# Designing a nanobody against PurS

The target was PurS from Gloeomargaritaceae, a subunit of the purine biosynthesis enzyme phosphoribosylformylglycinamidine synthase. The site comprised a strand and the face of a neighbouring helix, and the binder was a 124-residue nanobody.

Target sequence: MTAYRAEIFITLKPSVLDPAGTAITKGLQQQQYPGVQEVRIGKYIELTLTAADASTAHAQVEQMCQEVLTNPVIETYRFTLEAGR

Starting nanobody: QVQLVESGGGLVQAGDSLTLSCAASGRTSSLLTMGWFRQHPGKEREFVASIGLYVDRTYYADSVKGRFTISRDDVKNMVYLQMNSLKPEDTAVYYCAASRGYYGYSPLEAADYWGQGTQVTVSS

The predicted pose of the binder on its target:
């Protein structure tokens, strides 16, 4: 069993409205940053797990993303995976 | 560090087939995705195809779907691009690309490592 560390980046799909991002966009434009065009907000998750190998760790992280960590209707994800930490 | 070395480029006739290879070496255990980009003369680099290294998930640009096939050989640490029914518009420098990221619902959008490129020229 080997320890793996995953960094998971979760954002709303491009077609999904992001009210918090829109509010930040307007606030920045009104302050000192009129060149800001679009702000979108997401989630960042760090997790560690033990698995027999990298393929098993990958499958488990992918399953976690699909079943627990994201709402697959409105969110998309990407992750990185490293052994030995 | 990861090094990527392309091979298999050359001059071919329209309608011919060609297979590009990319060998990955160095600290490859953290790579989750590999793929191919190409750059036409005077244009920006564009996505061609990608493949997950731990899952059989592939993506293709619309311009190559049905003609190009990406595959991998985990034993040799190789990724291949089989290019069939080549057209003059496929003429470009083809770059192997690799990423530590896995993209659940999209093709490879950015790469951490790039090869030097291999020229493919398709004459009519």

All structures and binding outcomes described here were computed rather than measured. Residues are numbered sequentially along each chain, not by an antibody scheme.

At the start, L32 in the binder's first binding loop, CDR1, lay against target H58, F79, T80 and L81. CDR2 met the target helix through Y54, V55 and R57, while CDR3 residues 102 to 105 followed the target strand. Each round mutated the best design so far, called the parent sequence, and was judged against it.

## Round 1: Y105→F

Y105→F appeared to impair predicted binding. The CDR3 tyrosine had rested on target T76 and Y77, whereas the variant could not be placed reliably. Phenylalanine lacks only the hydroxyl, but the contacts did not explain its cost. The mutation was dropped.

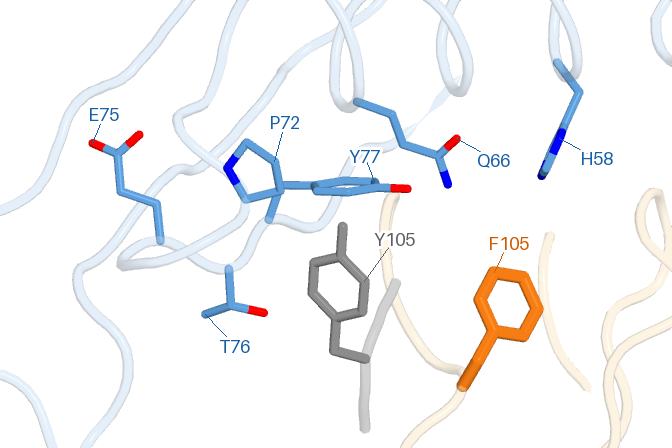
Y105→F overlaid on the parent's pose, with the old side chain gray, the new one orange, and target residues including T76 and Y77 blue. Dashes in these pictures mark polar contacts in a single prediction; the text counts only contacts that most of the models share.

## Round 2: R100→S

Once R100→S was introduced, the binder was predicted to bind about as before. In CDR3, arginine had only grazed target F79 through E82, and serine still brushed F79 through L81. The long, charged side chain probably contributed little. The parent sequence stayed.

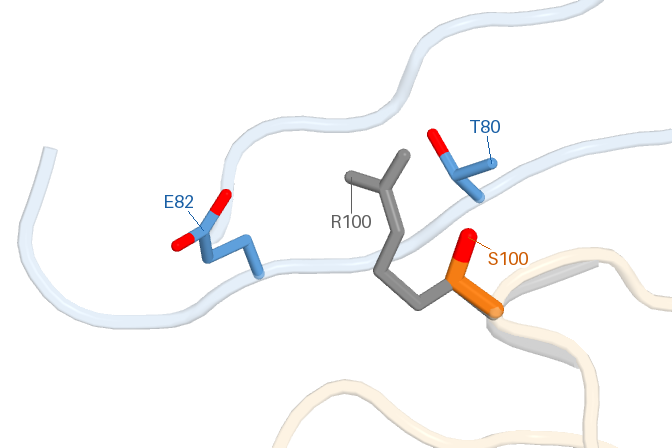
R100→S beside target T80 and E82.

## Round 3: Y105→S

The binder with Y105→S was expected to bind about as avidly as the parent sequence, which was retained. Serine removed the ring that had met target T76 and Y77, suggesting that it was dispensable, although the variant's position was uncertain.

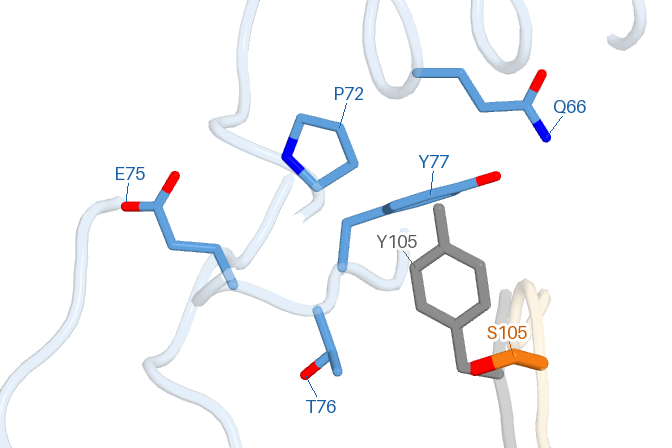
Y105→S near target Q66, T76 and Y77.

## Round 4: G101→P

The sequence containing G101→P bound more loosely in the prediction and was dropped. This CDR3 glycine had lightly touched target F79 and T80. No dependable pose emerged for proline, whose ring may have restricted the backbone just where the loop joined the target strand.

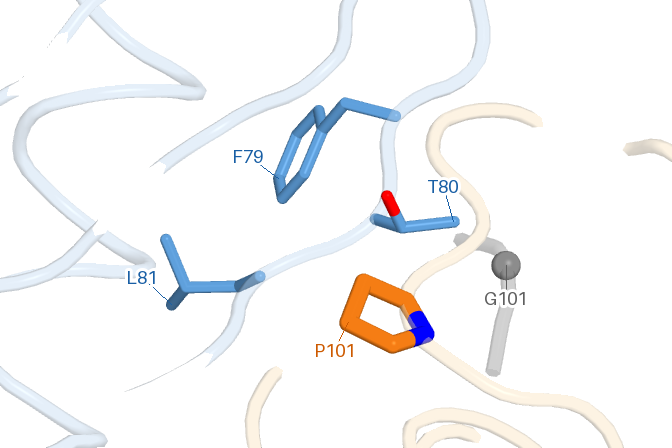
G101→P overlaid on the parent's pose, with target F79, T80 and L81.

## Round 5: G101→V, S106→R and E109→R

Together, G101→V, S106→R and E109→R appeared to improve predicted binding greatly, and this CDR3 variant became the parent sequence.

Where glycine had skimmed target F79 and T80, V101 packed against target R78, whose long side chain offers some nonpolar surface. Binder S106 had lacked a steady partner, but R106 reached target T76 with a hydrogen bond, while also bringing its positive charge near that of target R78. Binder position 109 made no lasting contact before or after, and binder Y105 lost its packing on target T76. The new packing and hydrogen bond plausibly outweighed the repulsion, but no single mutation could be credited.

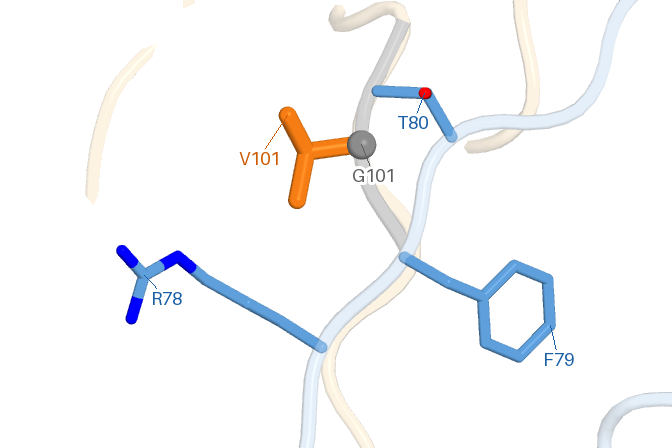
G101→V with target R78, F79 and T80.

## Round 6: Y54→Q, Y102→K and Y103→T

With Y54→Q, Y102→K and Y103→T in place, the binder was predicted to bind far more loosely. Binder Y54 had covered target A54, S55 and H58; Y102 had met target H58, E62 and F79; and Y103 had leaned on target R78. Removing these rings probably stripped away much of the packing surface. The variant had no reliable pose and was discarded.

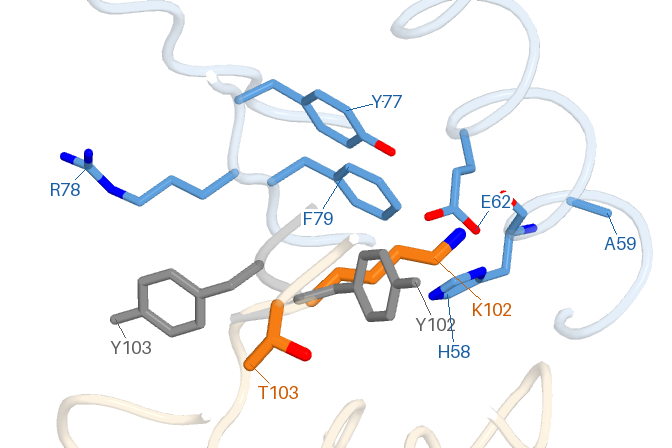
Y102→K and Y103→T overlaid on the parent's pose, near target H58, E62, R78 and F79.

## Round 7: A110→E

The binder with A110→E was expected to bind about as avidly as the parent sequence. Neither residue at this CDR3 position touched the target steadily, so the added charge presumably had no partner there. It was not kept.

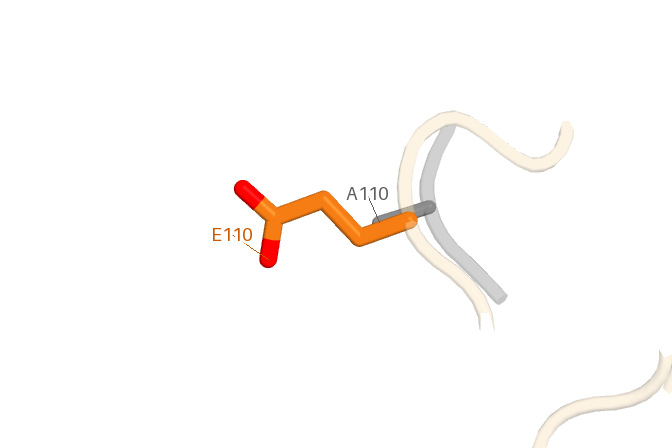
A110→E, with no target residue near enough to draw.

## Round 8: Y102→N

The sequence containing Y102→N bound far more loosely in the model and was rejected. The tyrosine had spanned the target's helix and strand, packing against H58, E62 and F79, hydrogen-bonding to E62 and pairing its backbone with that of F79. Asparagine was probably too short and polar to fill that space, though the variant could not be positioned with confidence.

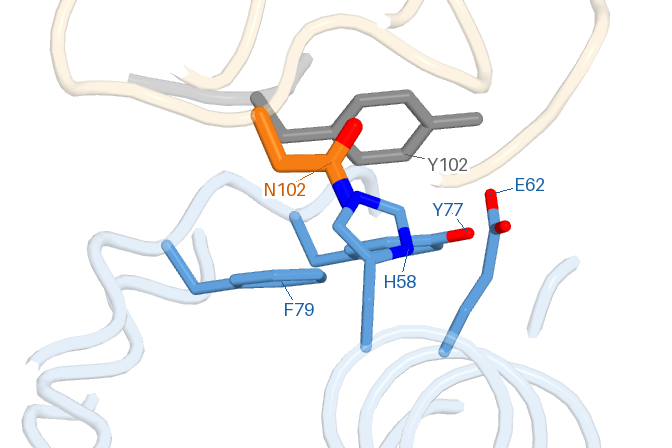
Y102→N overlaid on the parent's pose, with target H58, E62, Y77 and F79.

## Round 9: Y54→N, R100→K and V101→W

Y54→N, R100→K and V101→W appeared to impair predicted binding severely and were dropped. Binder Y54 had packed on the target helix and V101 on target R78, while R100 had been peripheral. Lost helix packing or crowding by tryptophan could have been responsible, but the mutations came together and gave no trustworthy pose.

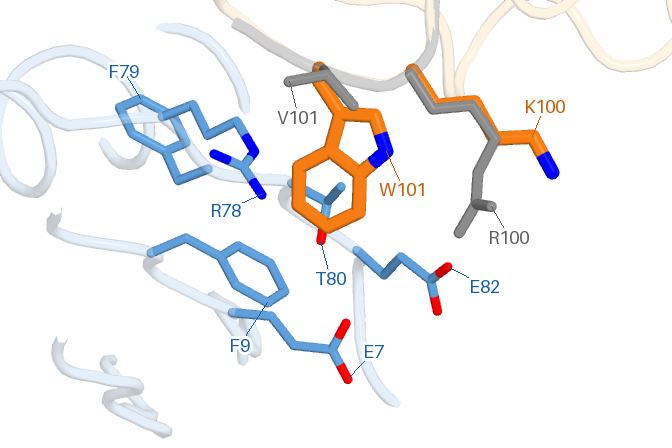
V101→W and R100→K overlaid on the parent's pose, near target F9, R78, T80 and E82.

## Round 10: Y105→G

Once Y105→G was introduced, the binder was predicted to bind more tightly, and it became the parent sequence. The tyrosine had by then been lying against target Q66 and Y77, whereas glycine made no steady contact. Next door, however, binder R106 gained a hydrogen bond to the backbone of target Y77 and no longer sat close to target R78. Glycine's flexibility may have let the arginine settle more favorably, an effect unavailable to the earlier position 105 variants, which lacked R106.

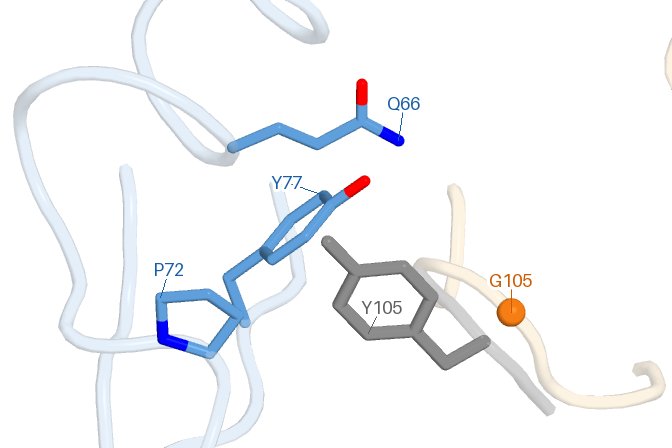
Y105→G with target Q66, P72 and Y77.

## Round 11: G105→H, R106→S and R109→S

The binder with G105→H, R106→S and R109→S was expected to bind less avidly than the parent sequence, which stayed. H105 gained packing on target T76, but S106 lost the bond to the target Y77 backbone, and position 109 still had no steady partner. The new packing may not have repaid the lost bond, although the effects were not separated.

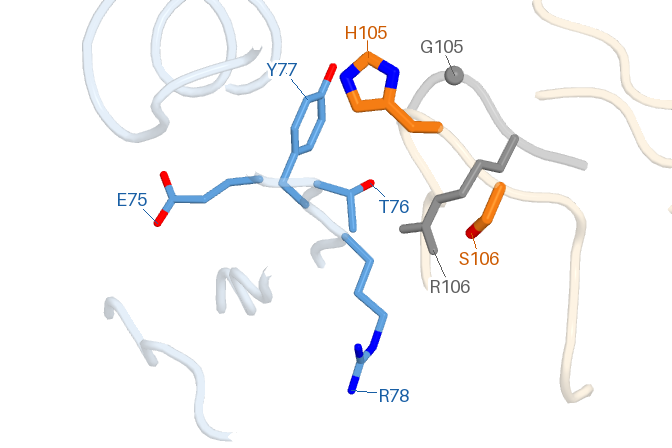
R106→S and G105→H with target E75, T76, Y77 and R78.

## Round 12: Y102→F

The sequence containing Y102→F bound more loosely in the prediction and was not kept. Phenylalanine preserved the packing on target H58, E62 and F79 and the backbone pairing, but lost the hydrogen bond to E62. Binder R106 also lost its bond to target Y77 and again approached target R78. Alongside the larger loss with asparagine, this suggested that both ring and hydroxyl mattered.

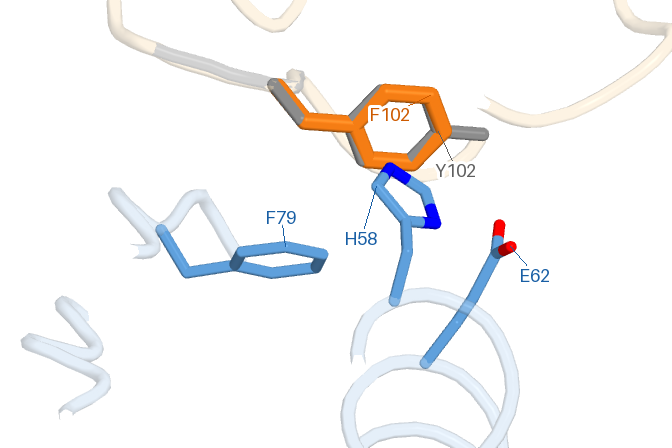
Y102→F with target H58, E62 and F79.

## Round 13: S30→E, L32→H and R100→A

S30→E, L32→H and R100→A appeared to weaken predicted binding greatly and were discarded. Binder S30 and R100 had only brushed the target around L81 and E82, whereas L32 had nestled between its helix and strand. Losing that hydrophobic contact was a plausible cause, but the pose was uncertain and no mutation was isolated.

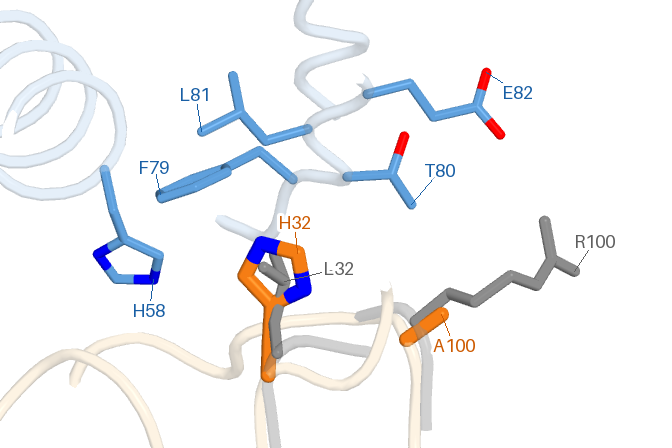
L32→H and R100→A near target H58, F79, T80 and L81.

## Round 14: L32→D

With L32→D in place, the binder was predicted to bind more loosely, so the parent sequence stayed. Aspartate exchanged leucine's packing on target H58, F79, T80 and L81 for a hydrogen bond to H58, and binder Y54 gained a backbone hydrogen bond to target S55. These bonds apparently could not compensate for putting a charge on a largely nonpolar patch.

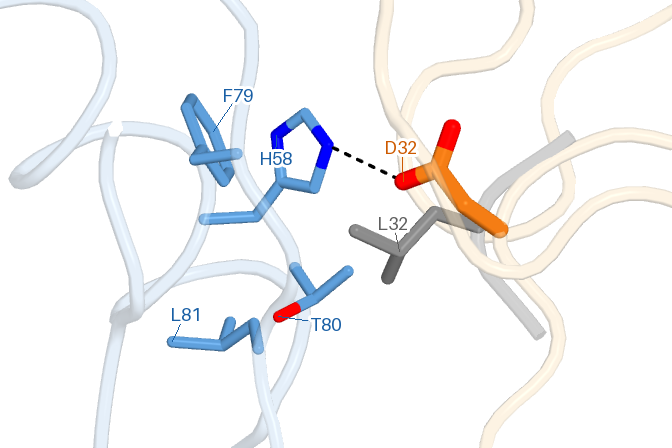
L32→D with target H58, F79, T80 and L81.

## Round 15: V55→G, V101→R and R106→S

The binder with V55→G, V101→R and R106→S was expected to bind far less avidly than the parent sequence and was rejected. The valines had packed on target H58 and R78 respectively, and R106 had bonded to target Y77. No reliable pose emerged, but lost contacts and a new positive charge near target R78 may both have contributed.

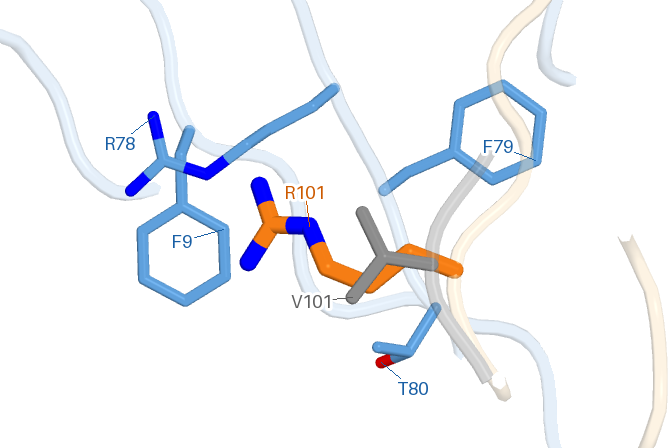
V101→R overlaid on the parent's pose, with target F9, R78, F79 and T80.

## Round 16: R106→H

The sequence containing R106→H bound more loosely in the model and was dropped. Histidine lay against target T76 but lost the hydrogen bond to the target Y77 backbone. This single mutation suggested that arginine's reach as a hydrogen-bond donor was worth more here than packing.

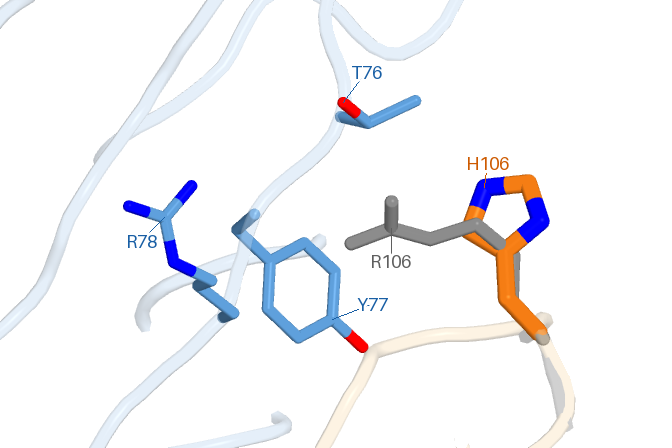
R106→H with target T76, Y77 and R78.

## Round 17: R57→T, Y103→Q and G104→L

R57→T, Y103→Q and G104→L appeared to impair predicted binding sharply and were discarded. Binder R57 had formed a salt bridge with target E62, Y103 had packed on target R78, and G104 had paired with the target Y77 backbone. Any of these could have been disrupted, and the variant could not be placed dependably.

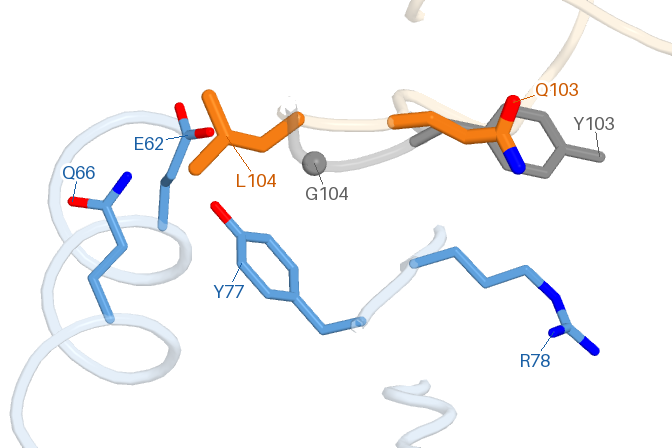
G104→L and Y103→Q overlaid on the parent's pose, with target E62, Q66, Y77 and R78.

## Round 18: G104→N

Once G104→N was introduced, the binder was predicted to bind more loosely, and the mutation was not kept. Asparagine retained the backbone bond to target Y77 and added packing there, while binder S30 gained contact with target E82. However, binder R106 lost its bond to target Y77, so a side chain at position 104 may have disturbed the loop's arrangement.

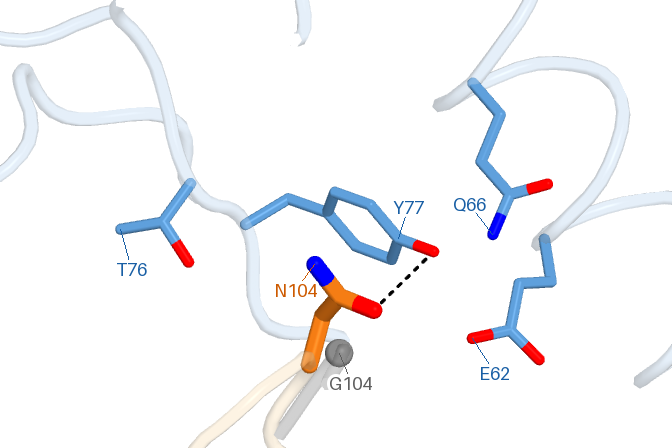
G104→N with target E62, Q66, T76 and Y77.

## The final design and what PurS wants

The best design was that of round 10, carrying G101→V, Y105→G, S106→R and E109→R. It was predicted to bind far better than the starting nanobody, with moderate confidence in the modelled interface.

Final sequence: QVQLVESGGGLVQAGDSLTLSCAASGRTSSLLTMGWFRQHPGKEREFVASIGLYVDRTYYADSVKGRFTISRDDVKNMVYLQMNSLKPEDTAVYYCAASRVYYGGRPLRAADYWGQGTQVTVSS

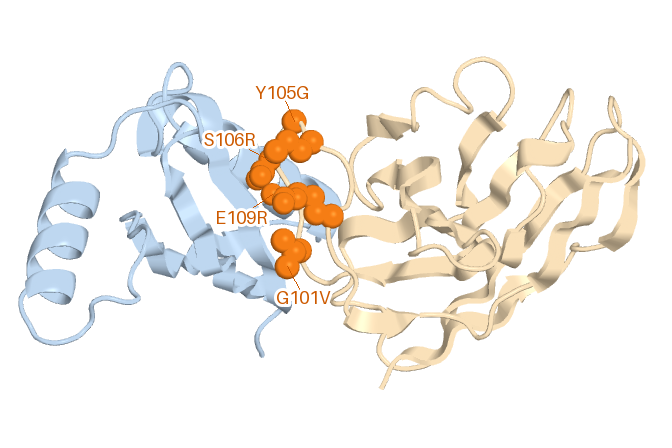
The final complex, with the target pale blue, the binder pale orange and side chains that differ from the start as orange spheres.

The predictions favored a binder that held helix and strand together. Binder position 102 was best as tyrosine, with its ring against target H58 and F79 and its hydroxyl bonded to target E62. Position 32 favored hydrophobic leucine on the adjoining patch. Along the strand, the predictions preferred glycine at binder positions 104 and 105, with arginine at 106 reaching the target Y77 backbone.

Binder V101 and Y103 supplied packing on target R78, Y54 and V55 covered the helix, and R57 paired with target E62, although these positions were only changed in combinations. Binder positions 100 and 110 tolerated the single mutations tried.

The predictions disfavored replacing Y102, putting a negative charge at binder position 32 or proline at 101, and adding packing at the expense of the R106 hydrogen bond.